Researcher: The target is a protein adenylyltransferase from Methanospirillum: MKKKEEVISVLKEKRSDLIQKYHITRIGIFGSVIHDLTGQGSDIDILVDFSDDASLLDHSGLKIYLEKIFGEPVDVVPERAIRAEIRNPILSNVVYI

The starting design is a 65-residue minibinder: MEEVLRLIPAFIELLKYFKLSAGDPEGVRLYEESLDELVNIAKTDEEKMAAFERTNAAHLRFVNN

In silico complex, binder last:
Amino acid sequence: MKKKEEVISVLKEKRSDLIQKYHITRIGIFGSVIHDLTGQGSDIDILVDFSDDASLLDHSGLKIYLEKIFGEPVDVVPERAIRAEIRNPILSNVVYI
Amino acid sequence: MEEVLRLIPAFIELLKYFKLSAGDPEGVRLYEESLDELVNIAKTDEEKMAAFERTNAAHLRFVNN
Repeated sequence: MKKKEEVISVLKEKRSDLIQKYHITRIGIFGSVIHDLTGQGSDIDILVDFSDDASLLDHSGLKIYLEKIFGEPVDVVPERAIRAEIRNPILSNVVYI
Repeated sequence: MEEVLRLIPAFIELLKYFKLSAGDPEGVRLYEESLDELVNIAKTDEEKMAAFERTNAAHLRFVNN
């Protein structure tokens, strides 16, 4: 899987900078689970757990930054915001960085 | 304030996500109302900052559960 492996490699390289700049505690990538369940969403789905001092600017900024890096739409999904009905399918497919 | 305004398209995209994936209808309503105020109603920088602060509070509600 070339695209997924390329995304993982980039995220690993940038992990420390992303954690510090965007106030996140954990970052992972998962497949098109939201798209498969809802018919909407991007092909790149990033799961994050934000620290308590994170803000809307961190969430939005991370989304914009990753879209610039990968050149395509990116969904940044806060782990704690996922409703219960779709949580297990997402977590079963995540590769943590 | 300029950074906040530049990020409004991202705020709108996050609303679409929260409607689909979050189980918090009241949080969605609060986010949507404050975002509408930020984008369409507030005129001064002070009013826009206040609207942003409410939008951010609704977002914190989503991410802190």

How does it sit?

Modeller: Every structure here is computed, and every verdict on binding comes from a predicted interface score, not a measurement. Binder helix 1 lays Leu7, Ala10, Phe11 and Leu14 along the target helix spanning Leu56 to Ile64, then reaches target Val77 with Tyr17 and target Arg83 with Ser21. Helices 2 and 3 gather around target Leu56.

Researcher: What do binder mutations Leu14→Val and Tyr31→Lys do together?

Modeller: Predicted affinity decreases sharply. Leu14 rested against target His59 and Ser60, and Tyr31 against target Leu56. The variant has no reliable pose, so lost hydrophobic packing is only an inference, and neither mutation can be singled out.

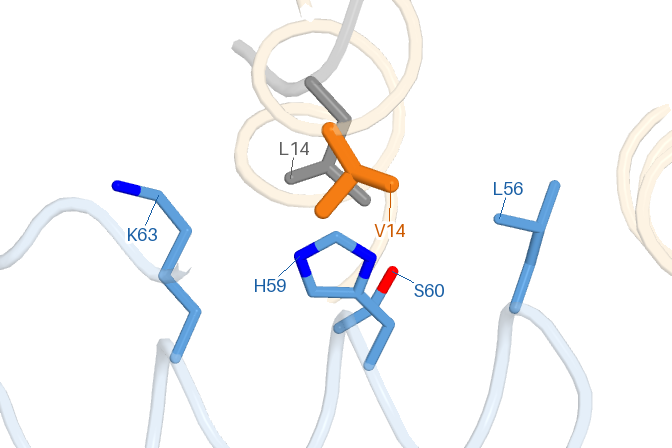
Leu14→Val, with the old side chain gray, the new one orange, and target Leu56, His59, Ser60 and Lys63 blue. Throughout, dashed lines are the polar contacts of just the one model drawn; the text goes by what most predictions agree on, which may be fewer bonds.

Researcher: And Ser34→Ala, in helix 2?

Modeller: It is predicted to be harmless. Neither side chain keeps a contact with the target, and the starting sequence remains the working design.

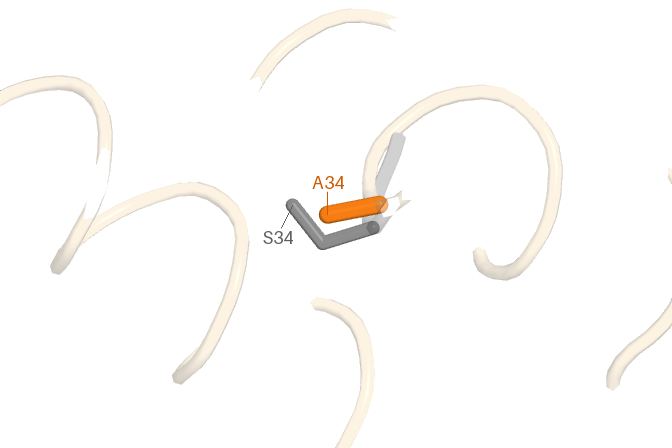
Ser34→Ala, with no target residue near enough to draw.

Researcher: What about Leu7→Glu with Leu14→Ala?

Modeller: The pair is far inferior by the score, and cannot be placed with confidence. Leu7 lay against target Leu57, Ser60 and Ile64. A carboxylate may suit that largely greasy patch poorly, and alanine may leave a gap at 14, but this step cannot separate them.

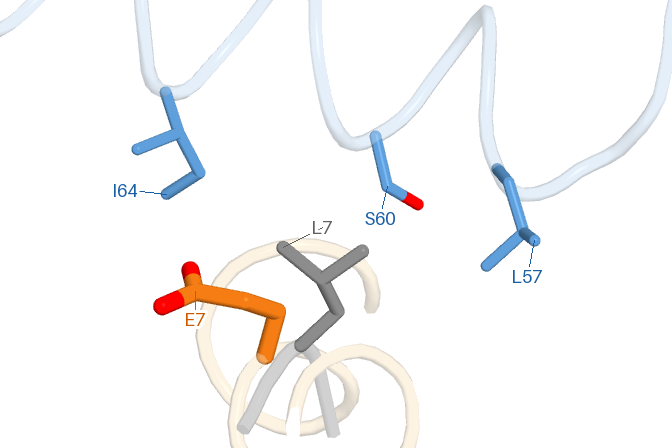
Leu7→Glu, laid onto the earlier pose, beside target Leu57, Ser60 and Ile64.

Researcher: And Leu14→Ala with Tyr17→Leu?

Modeller: This variant is predicted to bind far more weakly, again without a trustworthy pose. Tyr17 touched target Val77 and Pro78. Shrinking two side chains may remove too much packing, though their shares are unknown.

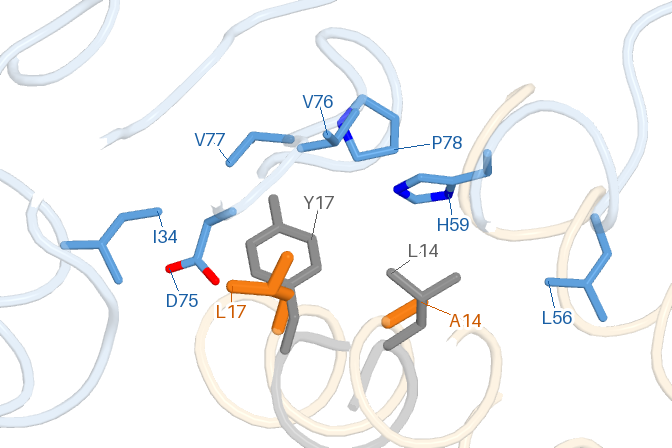
Leu14→Ala and Tyr17→Leu, laid onto the earlier pose, near target His59, Val77 and Pro78.

Researcher: What does Leu14→Ile do alone?

Modeller: Predicted affinity increases greatly, and Ile14 enters the working design. It meets the same target residues, His59 and Ser60. Elsewhere, binder Val63 gains target Phe50, while binder Tyr17 loses target Pro78. Isoleucine keeps leucine's volume but branches nearer the backbone, which may seat the helix better; the contacts alone don't explain so large a gain.

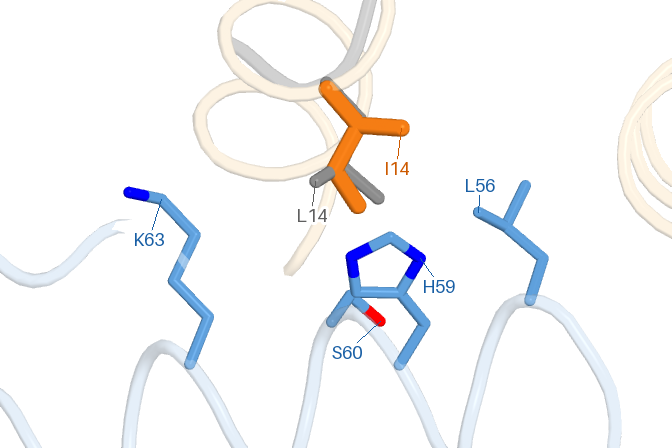
Leu14→Ile beside target Leu56, His59, Ser60 and Lys63.

Researcher: And Ser21→Ile, at the end of helix 1?

Modeller: It is expected to enhance affinity greatly, and is carried forward. Serine offered a backbone hydrogen bond to target Arg83. Isoleucine keeps it, adds another from its backbone to that residue, and nestles against target Ile34 and Ile86. It probably covers a hydrophobic patch that small, polar serine left unused.

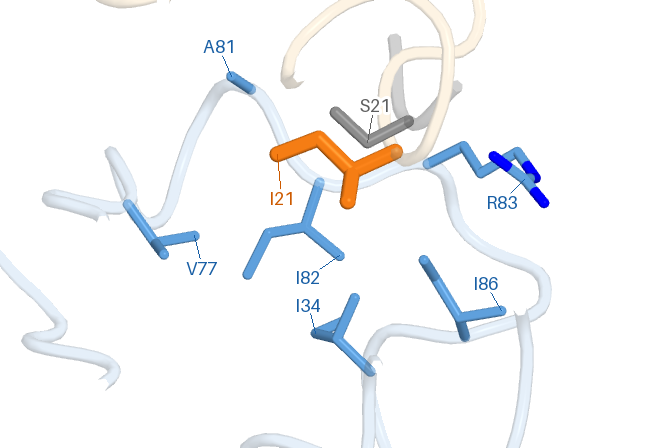
Ser21→Ile among target Ile34, Arg83 and Ile86.

Researcher: What happens with Ile14→Gly?

Modeller: That is predicted to be very harmful. Packing against target His59 and Ser60 disappears, and binder Ile21, Tyr31 and Val63 each lose a contact too. Glycine likely leaves a cavity and may loosen the helix, so Ile14 stays.

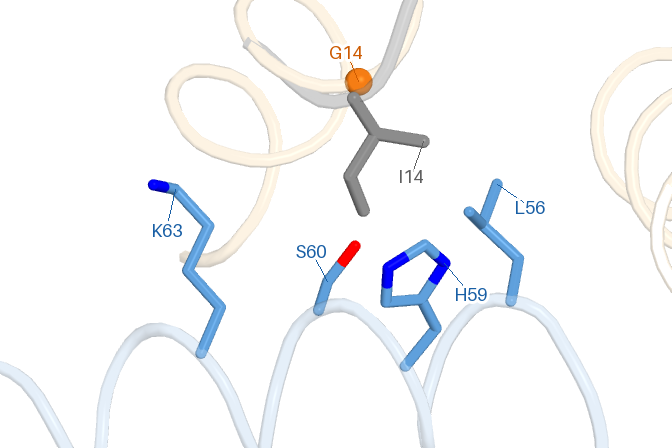
Ile14→Gly beside target His59 and Ser60.

Researcher: How about binder Leu60→Arg, in helix 3?

Modeller: Predicted affinity hardly moves, so the mutation is not kept. Both residues only graze target Ala54, suggesting a tolerant edge position, although binder Asn56 loses its packing against target Leu56.

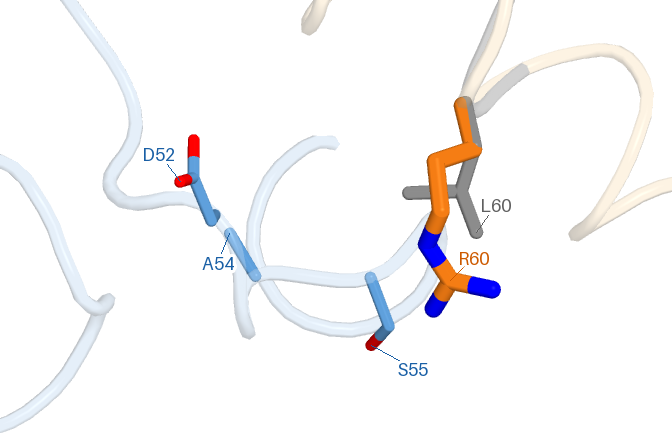
Leu60→Arg near target Asp52, Ala54 and Ser55.

Researcher: And Ala22→Ser, in the loop after helix 1?

Modeller: The two are about level by the score, and Ala22 stays. Either side chain just brushes target Ala81 and Arg83, so the hydroxyl seems to find no partner. Binder Ile21 picks up target Ala81 without evident benefit.

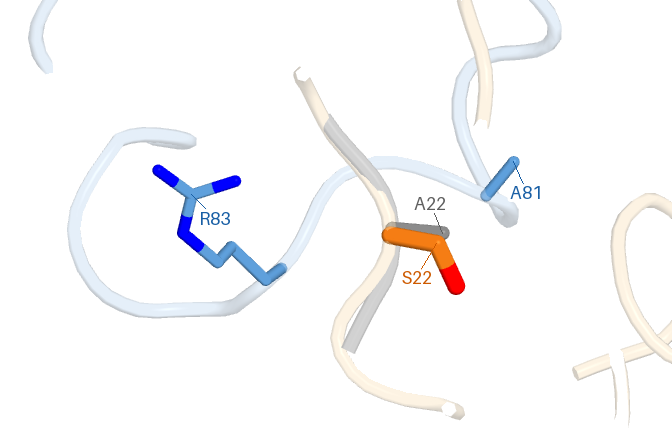
Ala22→Ser near target Ala81 and Arg83.

Researcher: What about Phe52→Tyr, in helix 3?

Modeller: It is expected to be neutral, and Phe52 is retained. Both rings lie against target Leu56 and Leu57, so the shared aromatic surface presumably does the work.

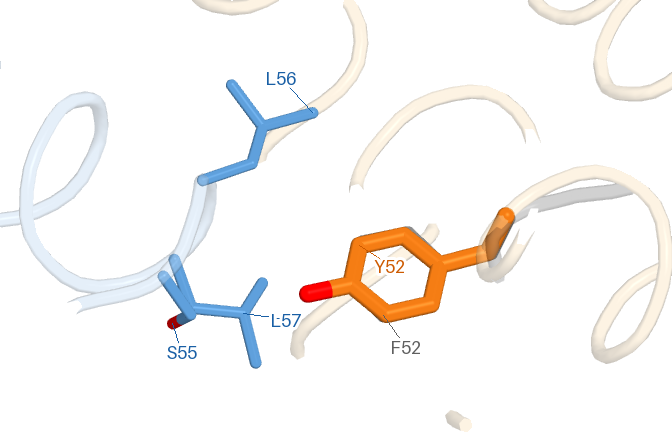
Phe52→Tyr beside target Ser55, Leu56 and Leu57.

Researcher: And binder Asn56→Asp, a turn further along?

Modeller: The variant is predicted to bind about as tightly, and is not adopted. Aspartate has nearly the same shape and preserves both the packing against target Leu56 and the hydrogen bond to its backbone.

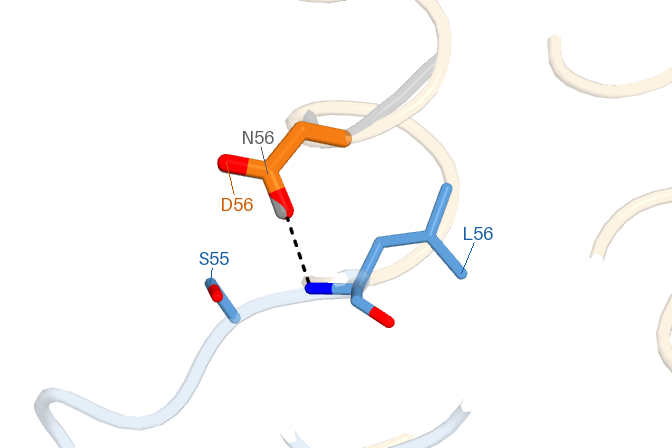
Asn56→Asp beside target Ser55 and Leu56.

Researcher: What does Phe11→Ile do in helix 1?

Modeller: It is predicted to be harmless, with no gain, so Phe11 stays. Isoleucine holds target Leu56 but lets go of Ser60, and binder Tyr31 loses target Leu56. New contacts may compensate: binder Leu7 with target Leu57 and Ile64, and binder Ala10 with target Lys63.

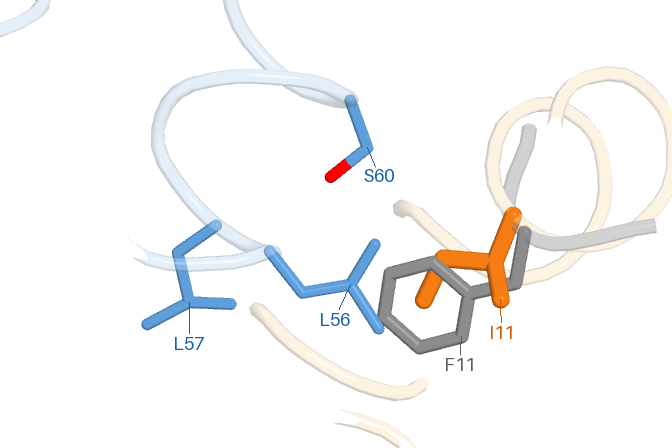
Phe11→Ile beside target Leu56, Leu57 and Ser60.

Researcher: How does Ala22→Ile fare with Val63→Lys, in helix 3?

Modeller: This step is expected to reduce affinity greatly, and is dropped. Ile22 now presses on target Ala81, while Lys63 trades valine's packing against target Phe50 and Pro78 for a hydrogen bond to the backbone of target Ser51. Hydrogen bonds from binder Ile21, Phe62 and Asn65 to target Arg83, Ala81 and Arg80 are lost. A charge at a hydrophobic site is a plausible cause, but so is extra bulk in the loop.

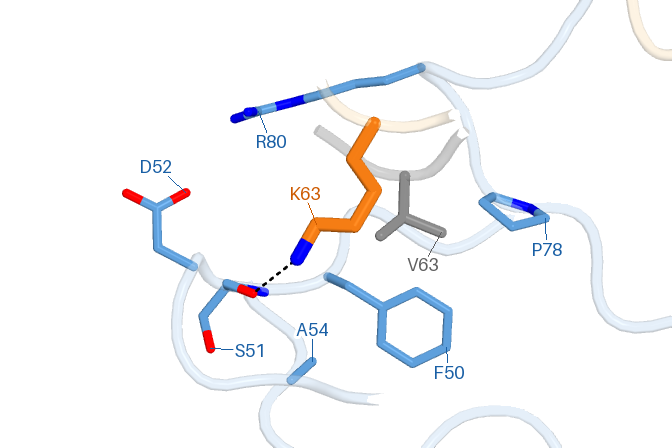
Val63→Lys near target Phe50, Ser51, Pro78 and Arg80.

Researcher: And Glu13→Asp, in helix 1?

Modeller: Predicted affinity is essentially unchanged, and Glu13 remains. Aspartate keeps the contact with target Lys63 and forms a salt bridge to it, but also sits near target Glu67. Attraction and repulsion may cancel.

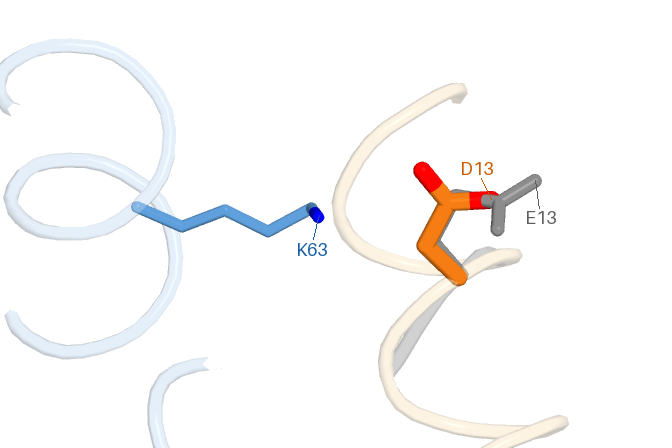
Glu13→Asp beside target Lys63.

Researcher: What about Leu7→His with Tyr17→Leu?

Modeller: The pair is superior by the score, and both join the working design. Leu7 was by now touching only target Ser60; histidine hydrogen-bonds to that serine and also reaches target Leu57 and Ile64. Leu17 keeps tyrosine's contacts with target Asp75 and Val77 but gives up Ile34. Binder Glu3, Val4 and Phe11 all gain target Leu57. Histidine's polar ring may suit this mixed surface, but neither mutation can take the credit alone.

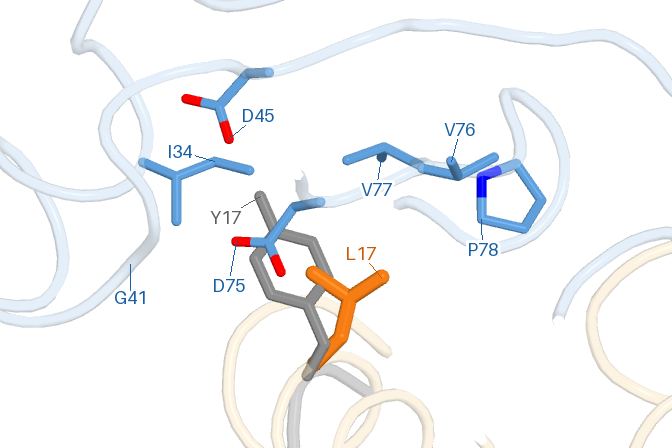
Tyr17→Leu near target Ile34, Asp75 and Val77.

Researcher: And Leu17→Tyr with binder His59→Met, in helix 3?

Modeller: That combination is predicted to bind much more weakly, and is set aside. Tyrosine regains target Ile34 and hydrogen-bonds to target Asp45. Methionine touches target Ser55 and Leu56 but loses histidine's packing and hydrogen bond with target His59. Contacts around target Ala81 shift, and hydrogen bonds to target Arg80 and Arg83 are lost. Breaking the histidine pair is a reasonable suspect, since earlier working designs carried Tyr17, but no variant isolates it.

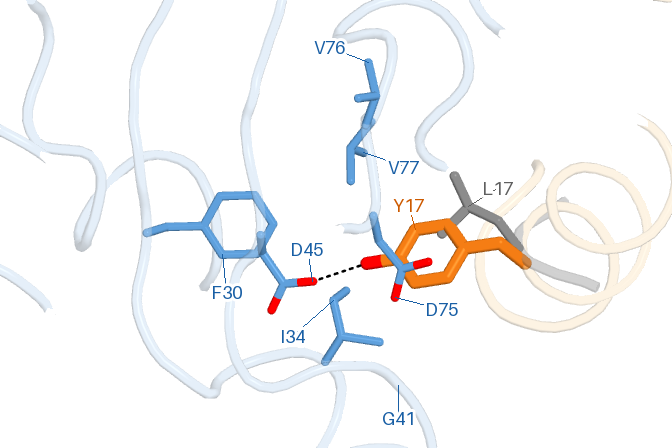
Leu17→Tyr near target Ile34, Asp45, Asp75 and Val77.

Researcher: Which design ranks highest overall?

Modeller: The one carrying Leu7→His, Leu14→Ile, Tyr17→Leu and Ser21→Ile, predicted to bind far more tightly than the start: MEEVLRHIPAFIEILKLFKLIAGDPEGVRLYEESLDELVNIAKTDEEKMAAFERTNAAHLRFVNN

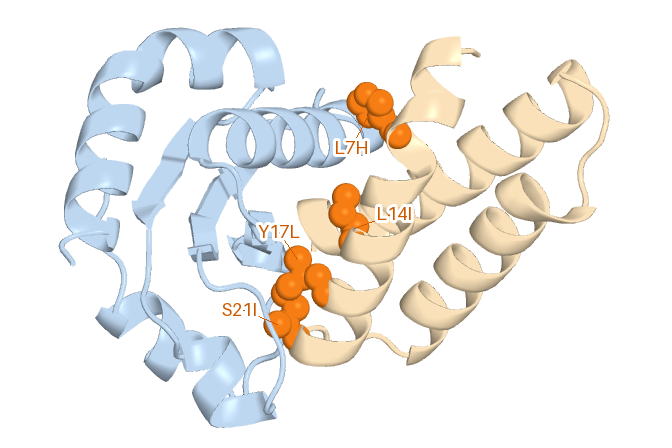
The whole final complex, target pale blue and binder pale orange, with side chains that differ from the start as orange spheres.

Researcher: So what does this target want from a binder?

Modeller: The predictions most clearly favor isoleucine at binder position 14, against target His59 and Ser60, and at 21, against target Ile34 and Ile86. They also favor His7 and Leu17 together. The top design surrounds target Leu56 with hydrophobic side chains at 11, 31 and 52, pairs its His59 with the target's, and sets Val63 against target Phe50 and Pro78.

The swaps at peripheral positions 22, 34 and 60, made singly, offer little, as do conservative ones at 11, 13, 52 and 56. The predictions argue against shrinking position 14 and, less certainly because those mutations came in pairs, against charges at 7, 31 or 63 and replacing binder His59.